The target was an AA1-like domain-containing protein from Lasiodiplodia.

Target sequence: MHTTSFLTFFGLAVGTLAAPAPQIPADQASDNILPMEVYNLWWTTKNAIHFFVMDRNTNTTATCEAADVQAQQRYDCDTNARFFFNDDNSVLDIEWTWGKDITGSGTVETPLEIWTCVNATAQFEAGCLAGPLDVPFKIVS

Starting binder sequence: MSEREEIMRESYRIVDEVARILESPEPKRRLLELIREHPRAKFIQENYKTLLEFASESERENGGDKADELDEQIAVLEAVLAEADA

Predicted complex (target, then binder):
């Protein structure tokens, strides 16, 4: 049996799991799931998108992006989360997975009133910024 | 003209005015006046500040020389928004 420092990052007992997904407390019912926060939602005129999803239940943030967003197409974020927009880009759907067993989802409307749009400048490419948005969430599995 | 087109046109106009005021004399007073005159002006200034923060971070990461100028405009917007919330 190797002697492994149980807390060393290189020899963690959980092995090579790509960072274990954050877990929600076992006693948290779907009605107790805190809304997630979508912030810095940036959508360019070249149809690239970038935003963060903050899971208030575990204090974990995912970075979500796509270079040419297609309606109804799902995209993986850097961790935990996936997203897609509906047919007319007026609803954002977020899916979040805690560990391997628990998945939640939520939707939020993205109406025109939430966007601040800029023309291209030396500092910005042309695009629109929105957020923060609260996304009510429920466990789905 | 649809309601969607009116909202977008108005949004662009207010963004342009905020940018102009930030480069003019007495920007804090004039930005506060704009918030009092237009119901979406505070919200637009919040988002414009976030865009300036992105630009400032990008300037610093890429070795650009405009980050301090952007940080000055960010500070004006922070002061305006703090006073508008009081």
């Amino acid at each position: 049996m190797h002697t492994t420092s149980f807390l060393t990052f290189f020899g963690l007992a959980v092995g090579t799991l790509a960072a274990p997904a954050p877990q929600i407390p076992a006693d948290q019912a779907s009605d107790n799931i805190l809304p997630m926060e979508v912030y810095n939602l940036w959508w360019t005129t070249k149809n690239a998108i970038h935003f963060f999803v903050m899971d208030r239940n575990t204090n974990t943030t995912a970075t979500c992006e796509a270079a040419d967003v297609q309606a109804q197409q799902r995209y993986d974020c850097d961790t935990n989360a996936r997203f897609f927009f509906n047919d007319d880009n007026s609803v954002l759907d977020i899916e979040w997975t805690w560990g391997k067993d628990i998945t939640g989802s939520g939707t939020v409307e993205t109406p025109l009133e939430i966007w601040t749009c800029v023309n291209a400048t030396a500092q910005f490419e042309a695009g629109c910024l929105a957020g923060p948005l609260d996304v009510p969430f429920k466990i789905v599995s | 003209m649809s309601e969607r087109e009116e909202i977008m046109r108005e949004s662009y106009r207010i963004v342009d005015e905020v940018a102009r005021i930030l480069e003019s004399p007495e920007p804090k007073r004039r930005l506060l006046e704009l918030i009092r005159e237009h119901p979406r002006a505070k919200f637009i200034q919040e988002n414009y500040k976030t865009l300036l923060e992105f630009a400032s971070e990008s300037e610093r990461e890429n070795g650009g020389d405009k980050a301090d100028e952007l940080d000055e405009q960010i500070a004006v917007l922070e002061a305006v928004l703090a006073e508008a919330d009081a």

All structures and changes in binding described here were predicted, not measured.

## Variant 1: Y12F

Against the target, the Y12F variant was predicted to perform worse than the working design, at this point the starting sequence. Y12, in the binder's first helix, had packed against target C117, V118 and N119. With phenylalanine, the binder could not be placed reliably. The substitution removed only a hydroxyl, so polarity may have mattered beside N119, although the tyrosine had shown no hydrogen bond to the target.

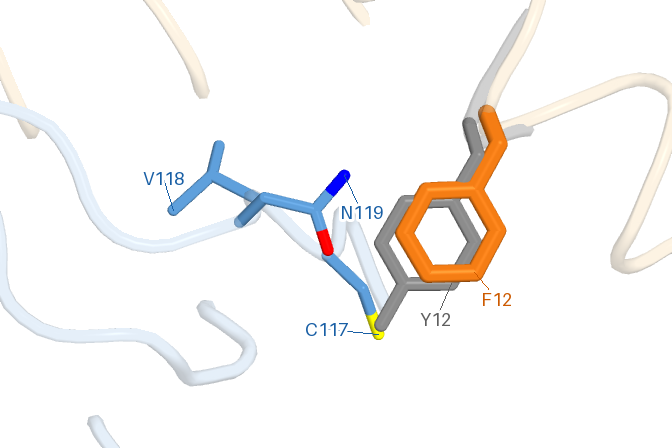
Y12F overlaid on the earlier pose, with the old side chain gray, the new one orange and target C117, V118 and N119 blue. Only one of the repeated predictions is pictured each time, with dashes for its possible hydrogen bonds; the text goes by what most predictions agree on, which may be fewer bonds.

## Variant 2: S11A/N47Y

The prediction for S11A/N47Y read: probably a worse binder. Binder S11, in helix 1, had made no steady target contact, whereas N47, in helix 3, had hydrogen-bonded to target T116 and the L129 backbone while packing against both residues. The variant had no dependable pose. Tyrosine may have been too long for those bonds, but its effect could not be separated from that of S11A.

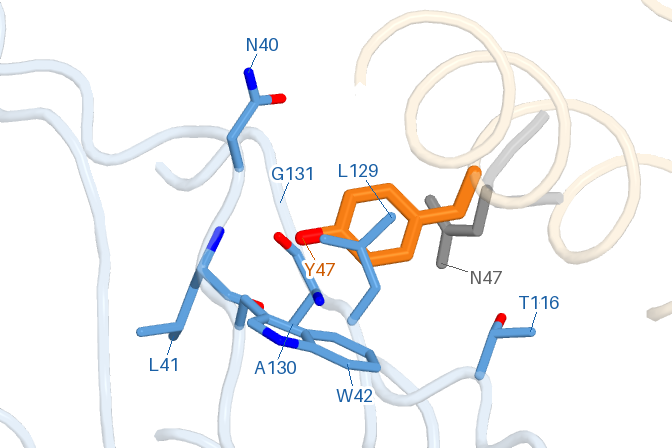
N47Y overlaid on the earlier pose, near target T116, L129, A130 and G131.

## Variant 3: L51M/A55L

Assuming the binder acquired L51M/A55L, the complex was expected to be less stable. Both positions lay in helix 3, where L51 had nestled among target W42, V118, F124 and L129, and A55 had rested against F124. No convincing complex emerged. Reshaping two side chains against the same aromatic ring may have disturbed a close hydrophobic fit.

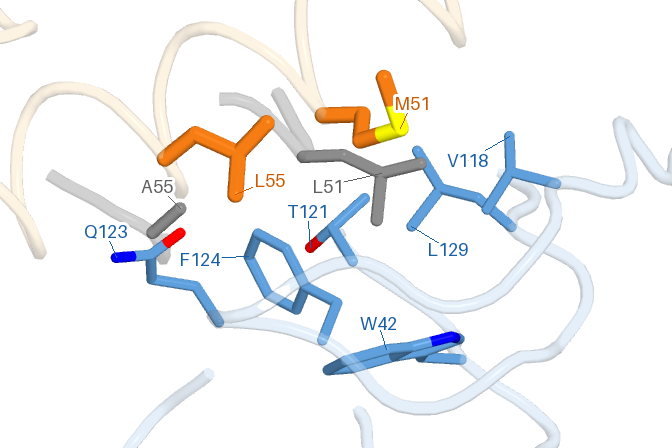
L51M/A55L beside target W42, V118, F124 and L129.

## Variant 4: A55V/L70D

The A55V/L70D variant performed worse than the working design in the prediction. Binder A55 had contacted target F124, and L70, in helix 4, had contacted Q123, but the variant's placement was uncertain. Valine added branching in a helix, and aspartate replaced a nonpolar side chain with a charged one. Either could have been responsible.

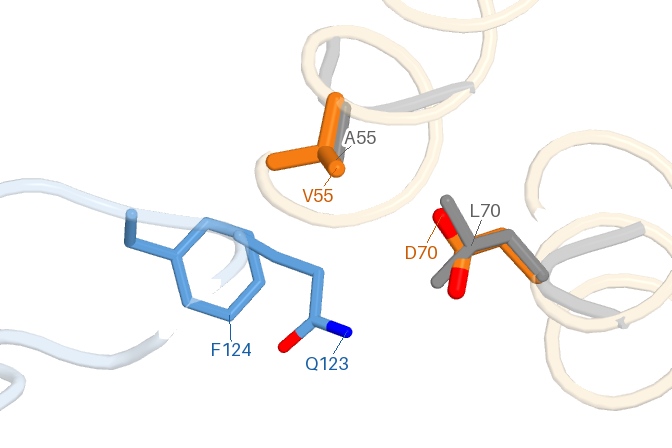
A55V/L70D overlaid on the earlier pose, near target Q123 and F124.

## Variant 5: V15H

V15H was assessed by computation as a probable loss in binding. Binder V15, in helix 1, had only grazed the target strand at T116, C117 and V118, and the histidine variant found no reliable position. Light contact did not necessarily mean spare room, and the larger ring may have crowded the strand.

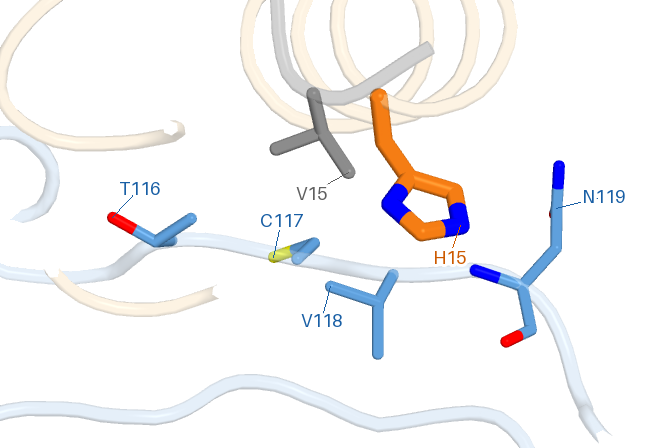
V15H beside target T116, C117, V118 and N119.

## Variant 6: I7T/F54Y

With I7T/F54Y in the binder, a less stable complex was predicted. I7, in helix 1, had packed against target E113, and F54, in helix 3, against the loop residue N40. Both substitutions put a hydroxyl on a formerly nonpolar contact, which can be costly to bury without a partner. The pose was too uncertain to show whether either did so.

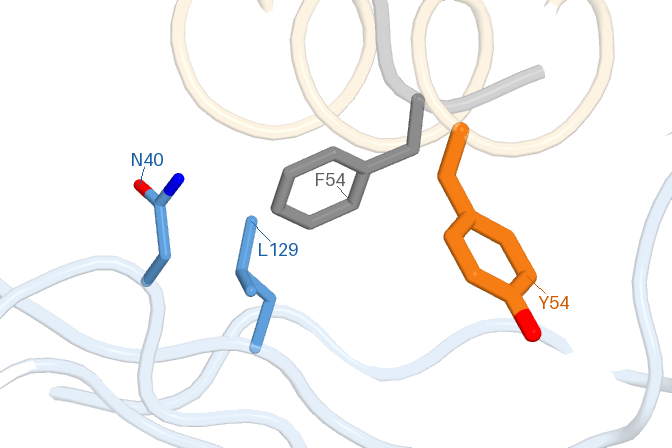
F54Y near target N40 and L129.

## Variant 7: L51M

Against the target, L51M alone was predicted to do worse than the working design, again without a trustworthy pose. Branched leucine presumably fitted the cluster of target W42, V118, F124 and L129 better than the more flexible methionine. This substitution could have accounted for variant 3, leaving the effect of A55L unknown.

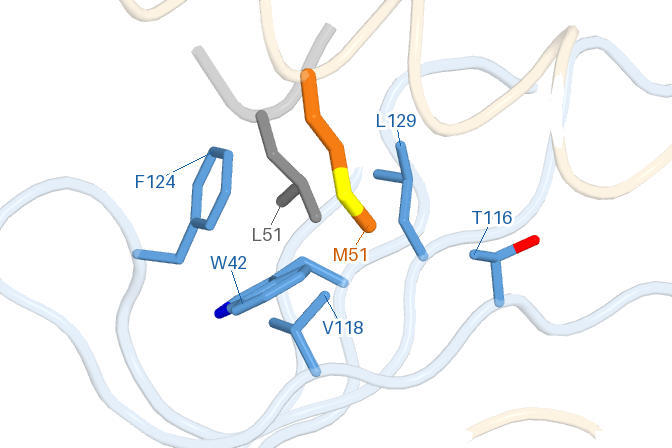
L51M among target W42, T116, V118, F124 and L129.

## Variant 8: N47H

The prediction for N47H read: probably a far better binder. Histidine kept the asparagine's packing and its hydrogen bonds to target T116 and the L129 backbone. It also packed against A130 and hydrogen-bonded to the backbone of G131, just past the end of that strand. The compact ring, able both to donate and to accept hydrogen bonds, apparently reached further without sacrificing the existing interactions. This variant became the working design.

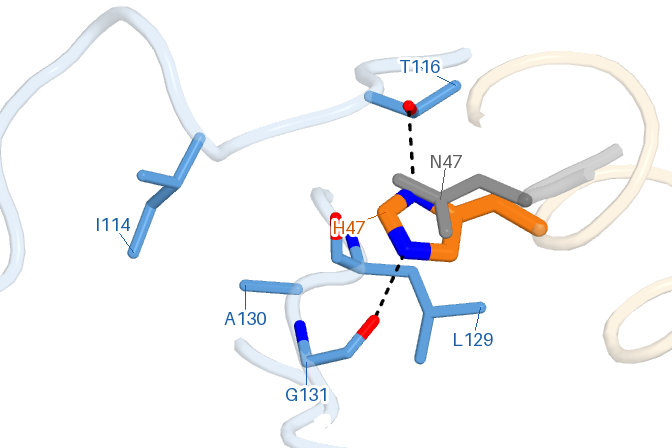
N47H beside target T116, L129, A130 and G131.

## Variant 9: T50S

Assuming the binder acquired T50S, the complex was expected to be much less stable. T50, a helical turn from H47, had packed against target L129, which serine scarcely reached. The missing methyl group probably mattered because it helped H47 and L51 cover that leucine. Threonine was retained.

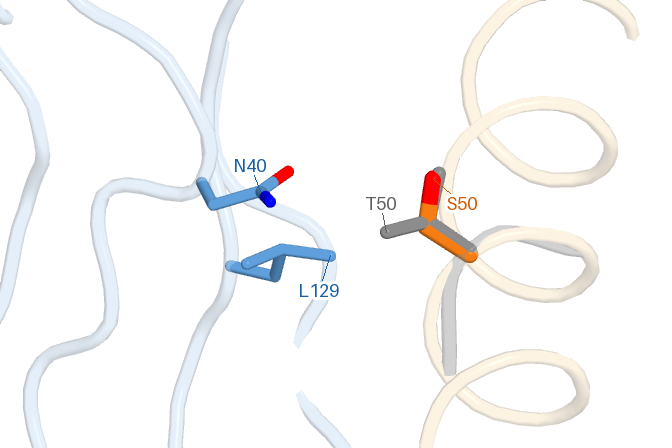
T50S near target N40 and L129, with the old binder overlaid on the new pose.

## Variant 10: E26D

The E26D variant was predicted to perform on par with the working design. Neither acidic side chain at this binder loop position made steady contact with the target, consistent with the neutral result. Elsewhere, binder E3 now lay close to the like charge of target E113. The substitution was not carried forward.

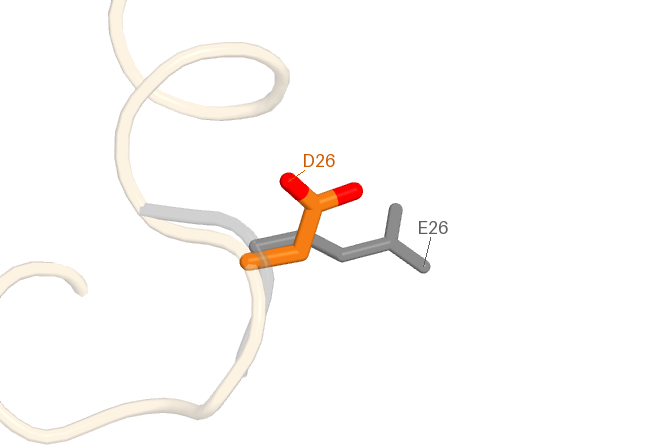
E26D, with the old binder overlaid on the new pose and no target residue close enough to draw.

## Variant 11: E3K/M8Q

E3K/M8Q was assessed by computation as a probable gain in binding. In helix 1, M8 had packed against target L112 and C117, whereas Q8 made no lasting contact, and neither E3 nor K3 engaged the target steadily. Elsewhere, binder F54 gained packing against target F6.

The local contacts did not explain the improvement. Lysine may have eased repulsion from target E113, as the preceding variant suggested, but neither substitution was tested alone. Both joined N47H in the working design.

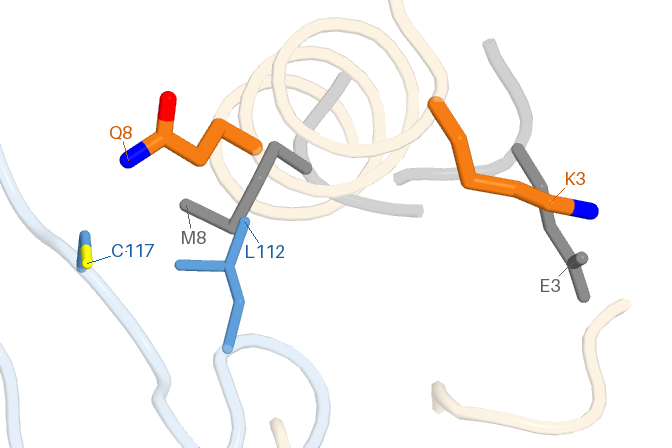
E3K/M8Q, shown with target L112 and C117.

## Variant 12: S11I

With S11I in the binder, a much less stable complex was predicted. In the working design, S11 lightly brushed target W115, T116 and C117. Isoleucine left the pose unresolved, suggesting that a bulky side chain could not fit between helix 1 and this stretch of the target.

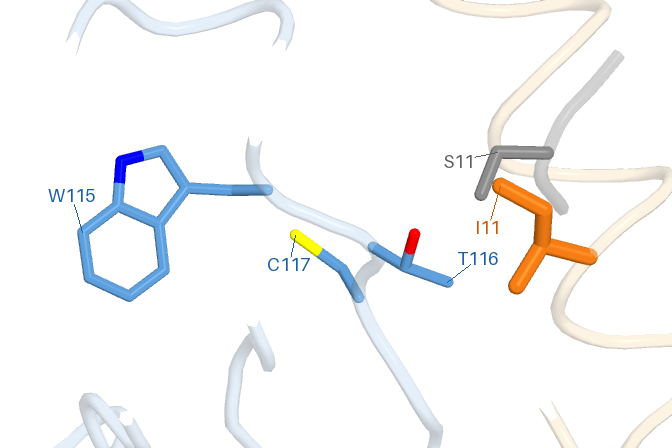
S11I beside target W115, T116 and C117.

## Variant 13: L70G

Against the target, the L70G variant was predicted to perform far worse than the working design and could not be positioned reliably. Binder L70 had made only marginal contact with target Q123, too little to explain the loss. Leucine may instead have supported the binder's own fold, since glycine removes side-chain packing and tends to weaken helices. Such a role would also fit the earlier result with A55V/L70D.

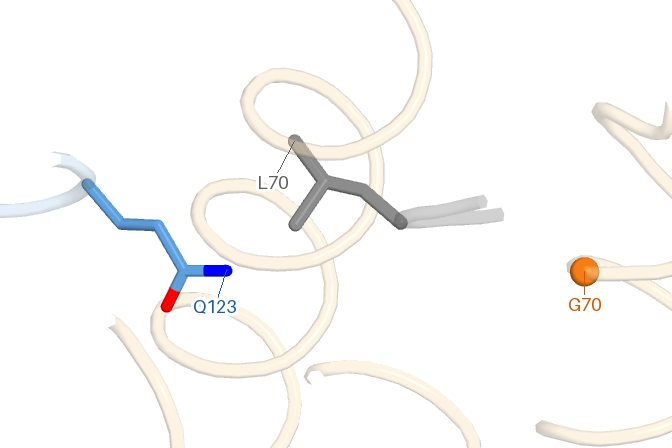
L70G overlaid on the earlier pose, near target Q123.

## Variant 14: V15T/H47Q

The prediction for V15T/H47Q read: probably a worse binder. Where V15 had made only glancing contact, T15 hydrogen-bonded to the backbone of target C117 and packed against V118. Q47 still packed against target T116 and L129, but lost the histidine's hydrogen bonds and its contact with A130.

Elsewhere, binder D16 gained a hydrogen bond to target N119, binder F43 and Y48 gained packing against target I114 and V118 respectively, and binder F54 lost target F6. The losses at position 47 plausibly outweighed the gains, although the pair did not isolate either substitution. Neither was kept.

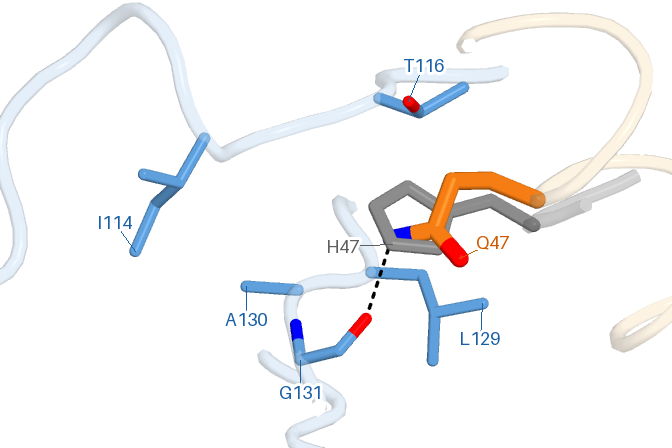
H47Q beside target T116, L129, A130 and G131.

## Variant 15: L52M

Assuming the binder acquired L52M, the complex was expected to be about as stable as before. L52, in helix 3, had packed against target F124. Methionine made only faint contact with it, while binder A55 gained packing against target Q123, perhaps in compensation. This position seemed more forgiving than its neighbor L51, but leucine stayed in the working design.

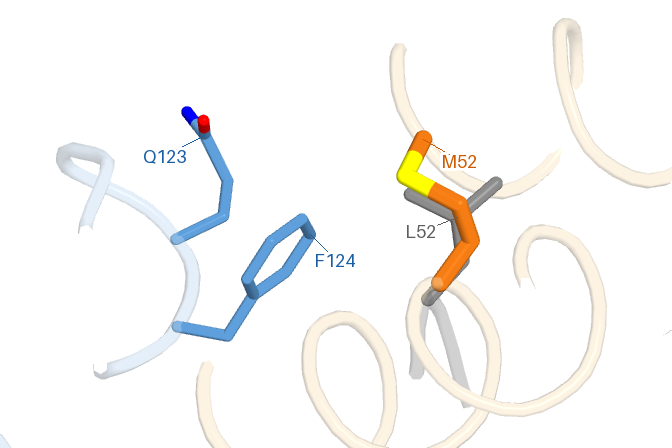
L52M near target Q123 and F124.

## Variant 16: S11Q/H47Q

The S11Q/H47Q variant performed far worse than the working design in the prediction, with no dependable pose. It placed a longer side chain where binder S11 had skimmed target W115, T116 and C117, and removed the ring that had bonded to target T116, L129 and G131. Crowding, lost hydrogen bonds or both may have contributed.

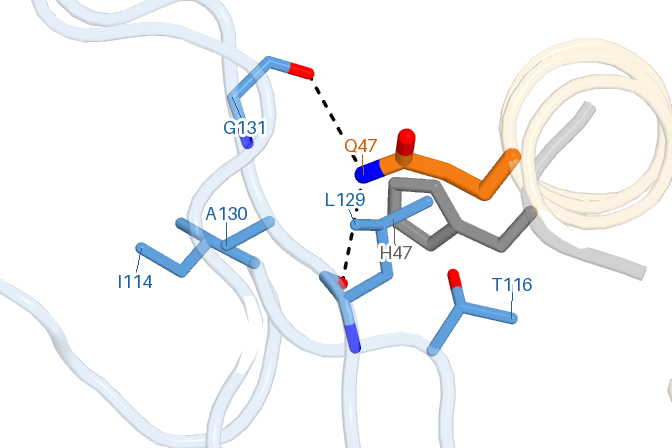
H47Q near target I114, T116, L129, A130 and G131.

## Variant 17: S11L

S11L was assessed by computation as a probable large loss in binding. Like isoleucine, leucine turned the serine's light contact with target W115, T116 and C117 into an uncertain placement. Moving the branch point had not helped, which pointed to limited space. Since the earlier alanine-containing pair had also done worse, the serine hydroxyl may have mattered too.

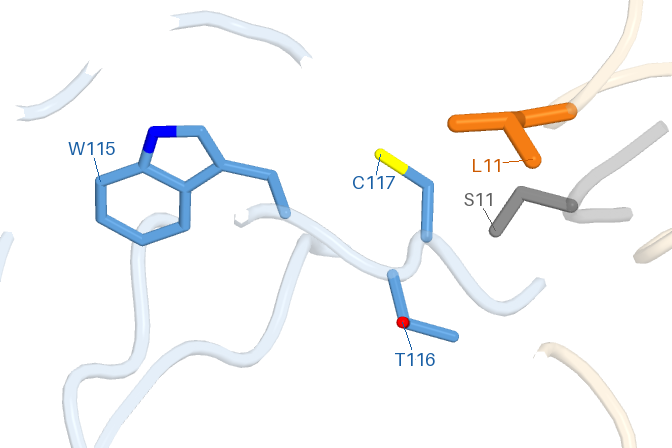
S11L beside target W115, T116 and C117.

## Variant 18: F54W

With F54W in the binder, a more stable complex was predicted. Phenylalanine had packed against target F6 and N40. Tryptophan kept N40 and exchanged F6 for W42, so its broader ring apparently extended the hydrophobic cluster around binder L51. Binder R40, F43 and A55 also gained packing against target E113, I114 and Q123 respectively, suggesting a closer fit overall. F54W was added to the working design.

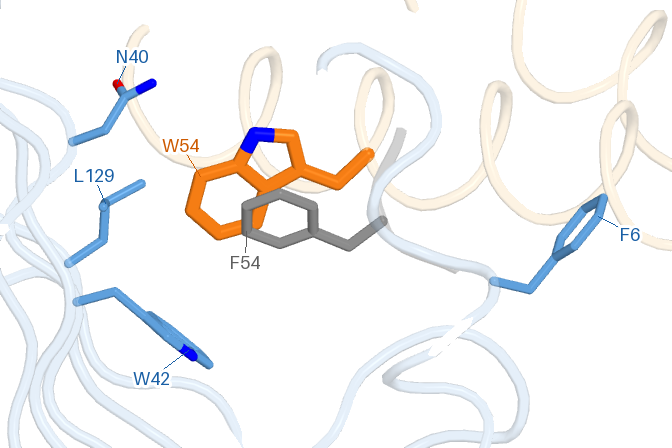
F54W among target F6, N40, W42 and L129.

## Variant 19: H47Q

Against the target, H47Q alone was predicted to perform far worse than the working design, and no reliable pose remained. Glutamine can also donate and accept hydrogen bonds, so polarity alone was evidently insufficient. The rigid histidine ring probably supplied the geometry needed to reach target T116 and the L129 and G131 backbones together. This supported H47Q as a liability in variants 14 and 16.

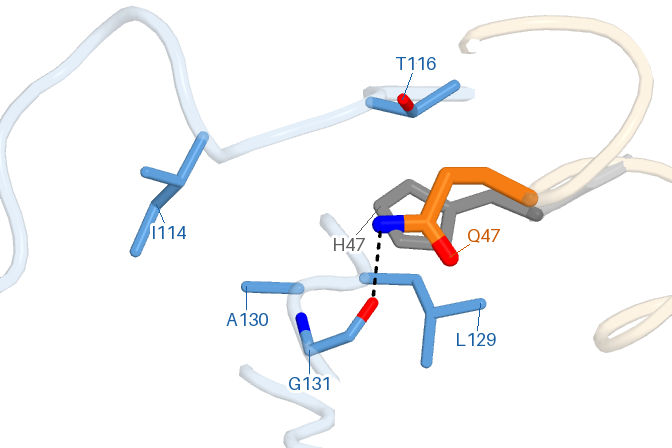
H47Q alongside target T116, L129, A130 and G131.

## The final design and the target's preferences

The best design was variant 18, carrying E3K/M8Q/N47H/F54W. It was predicted to bind far better than the starting sequence, and its interface was modelled with confidence.

Final binder sequence: MSKREEIQRESYRIVDEVARILESPEPKRRLLELIREHPRAKFIQEHYKTLLEWASESERENGGDKADELDEQIAVLEAVLAEADA

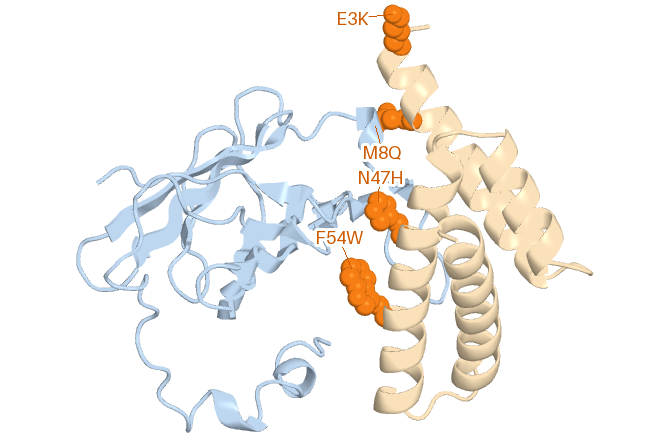
The final complex, with the target pale blue, the binder pale orange and the side chains that differ from the start as orange spheres.

Along binder helix 3, the predictions favored histidine at 47, hydrogen-bonded to target T116 and the backbones of L129 and G131. Beside it, they favored threonine at 50 against target L129, leucine at 51 among W42, V118, F124 and L129, and tryptophan at 54 against N40 and W42. Binder Y48 and L52 covered target F124, with methionine tolerated at 52, and the small A55 met Q123. Binder R40 hydrogen-bonded to the target's E113 and W115 backbones, while F43 and I44 packed against I114 and T116, although these three positions were never varied.

Along helix 1, the predictions favored serine at 11, which in the final model hydrogen-bonded to the target's C117 backbone. They also favored tyrosine at 12, against target C117, V118 and N119, and a compact residue at 15, against V118. Binder R4 and I7 covered the target helix around L112 and E113, and K3 and Q8 were supported only as a pair.

The predictions argued against bulk at binder positions 11 and 15, glutamine at 47 and glycine at 70. They also disfavored the seemingly conservative Y12F, T50S and L51M, suggesting that this target rewarded precise shape and well-placed polar groups more than general chemical similarity.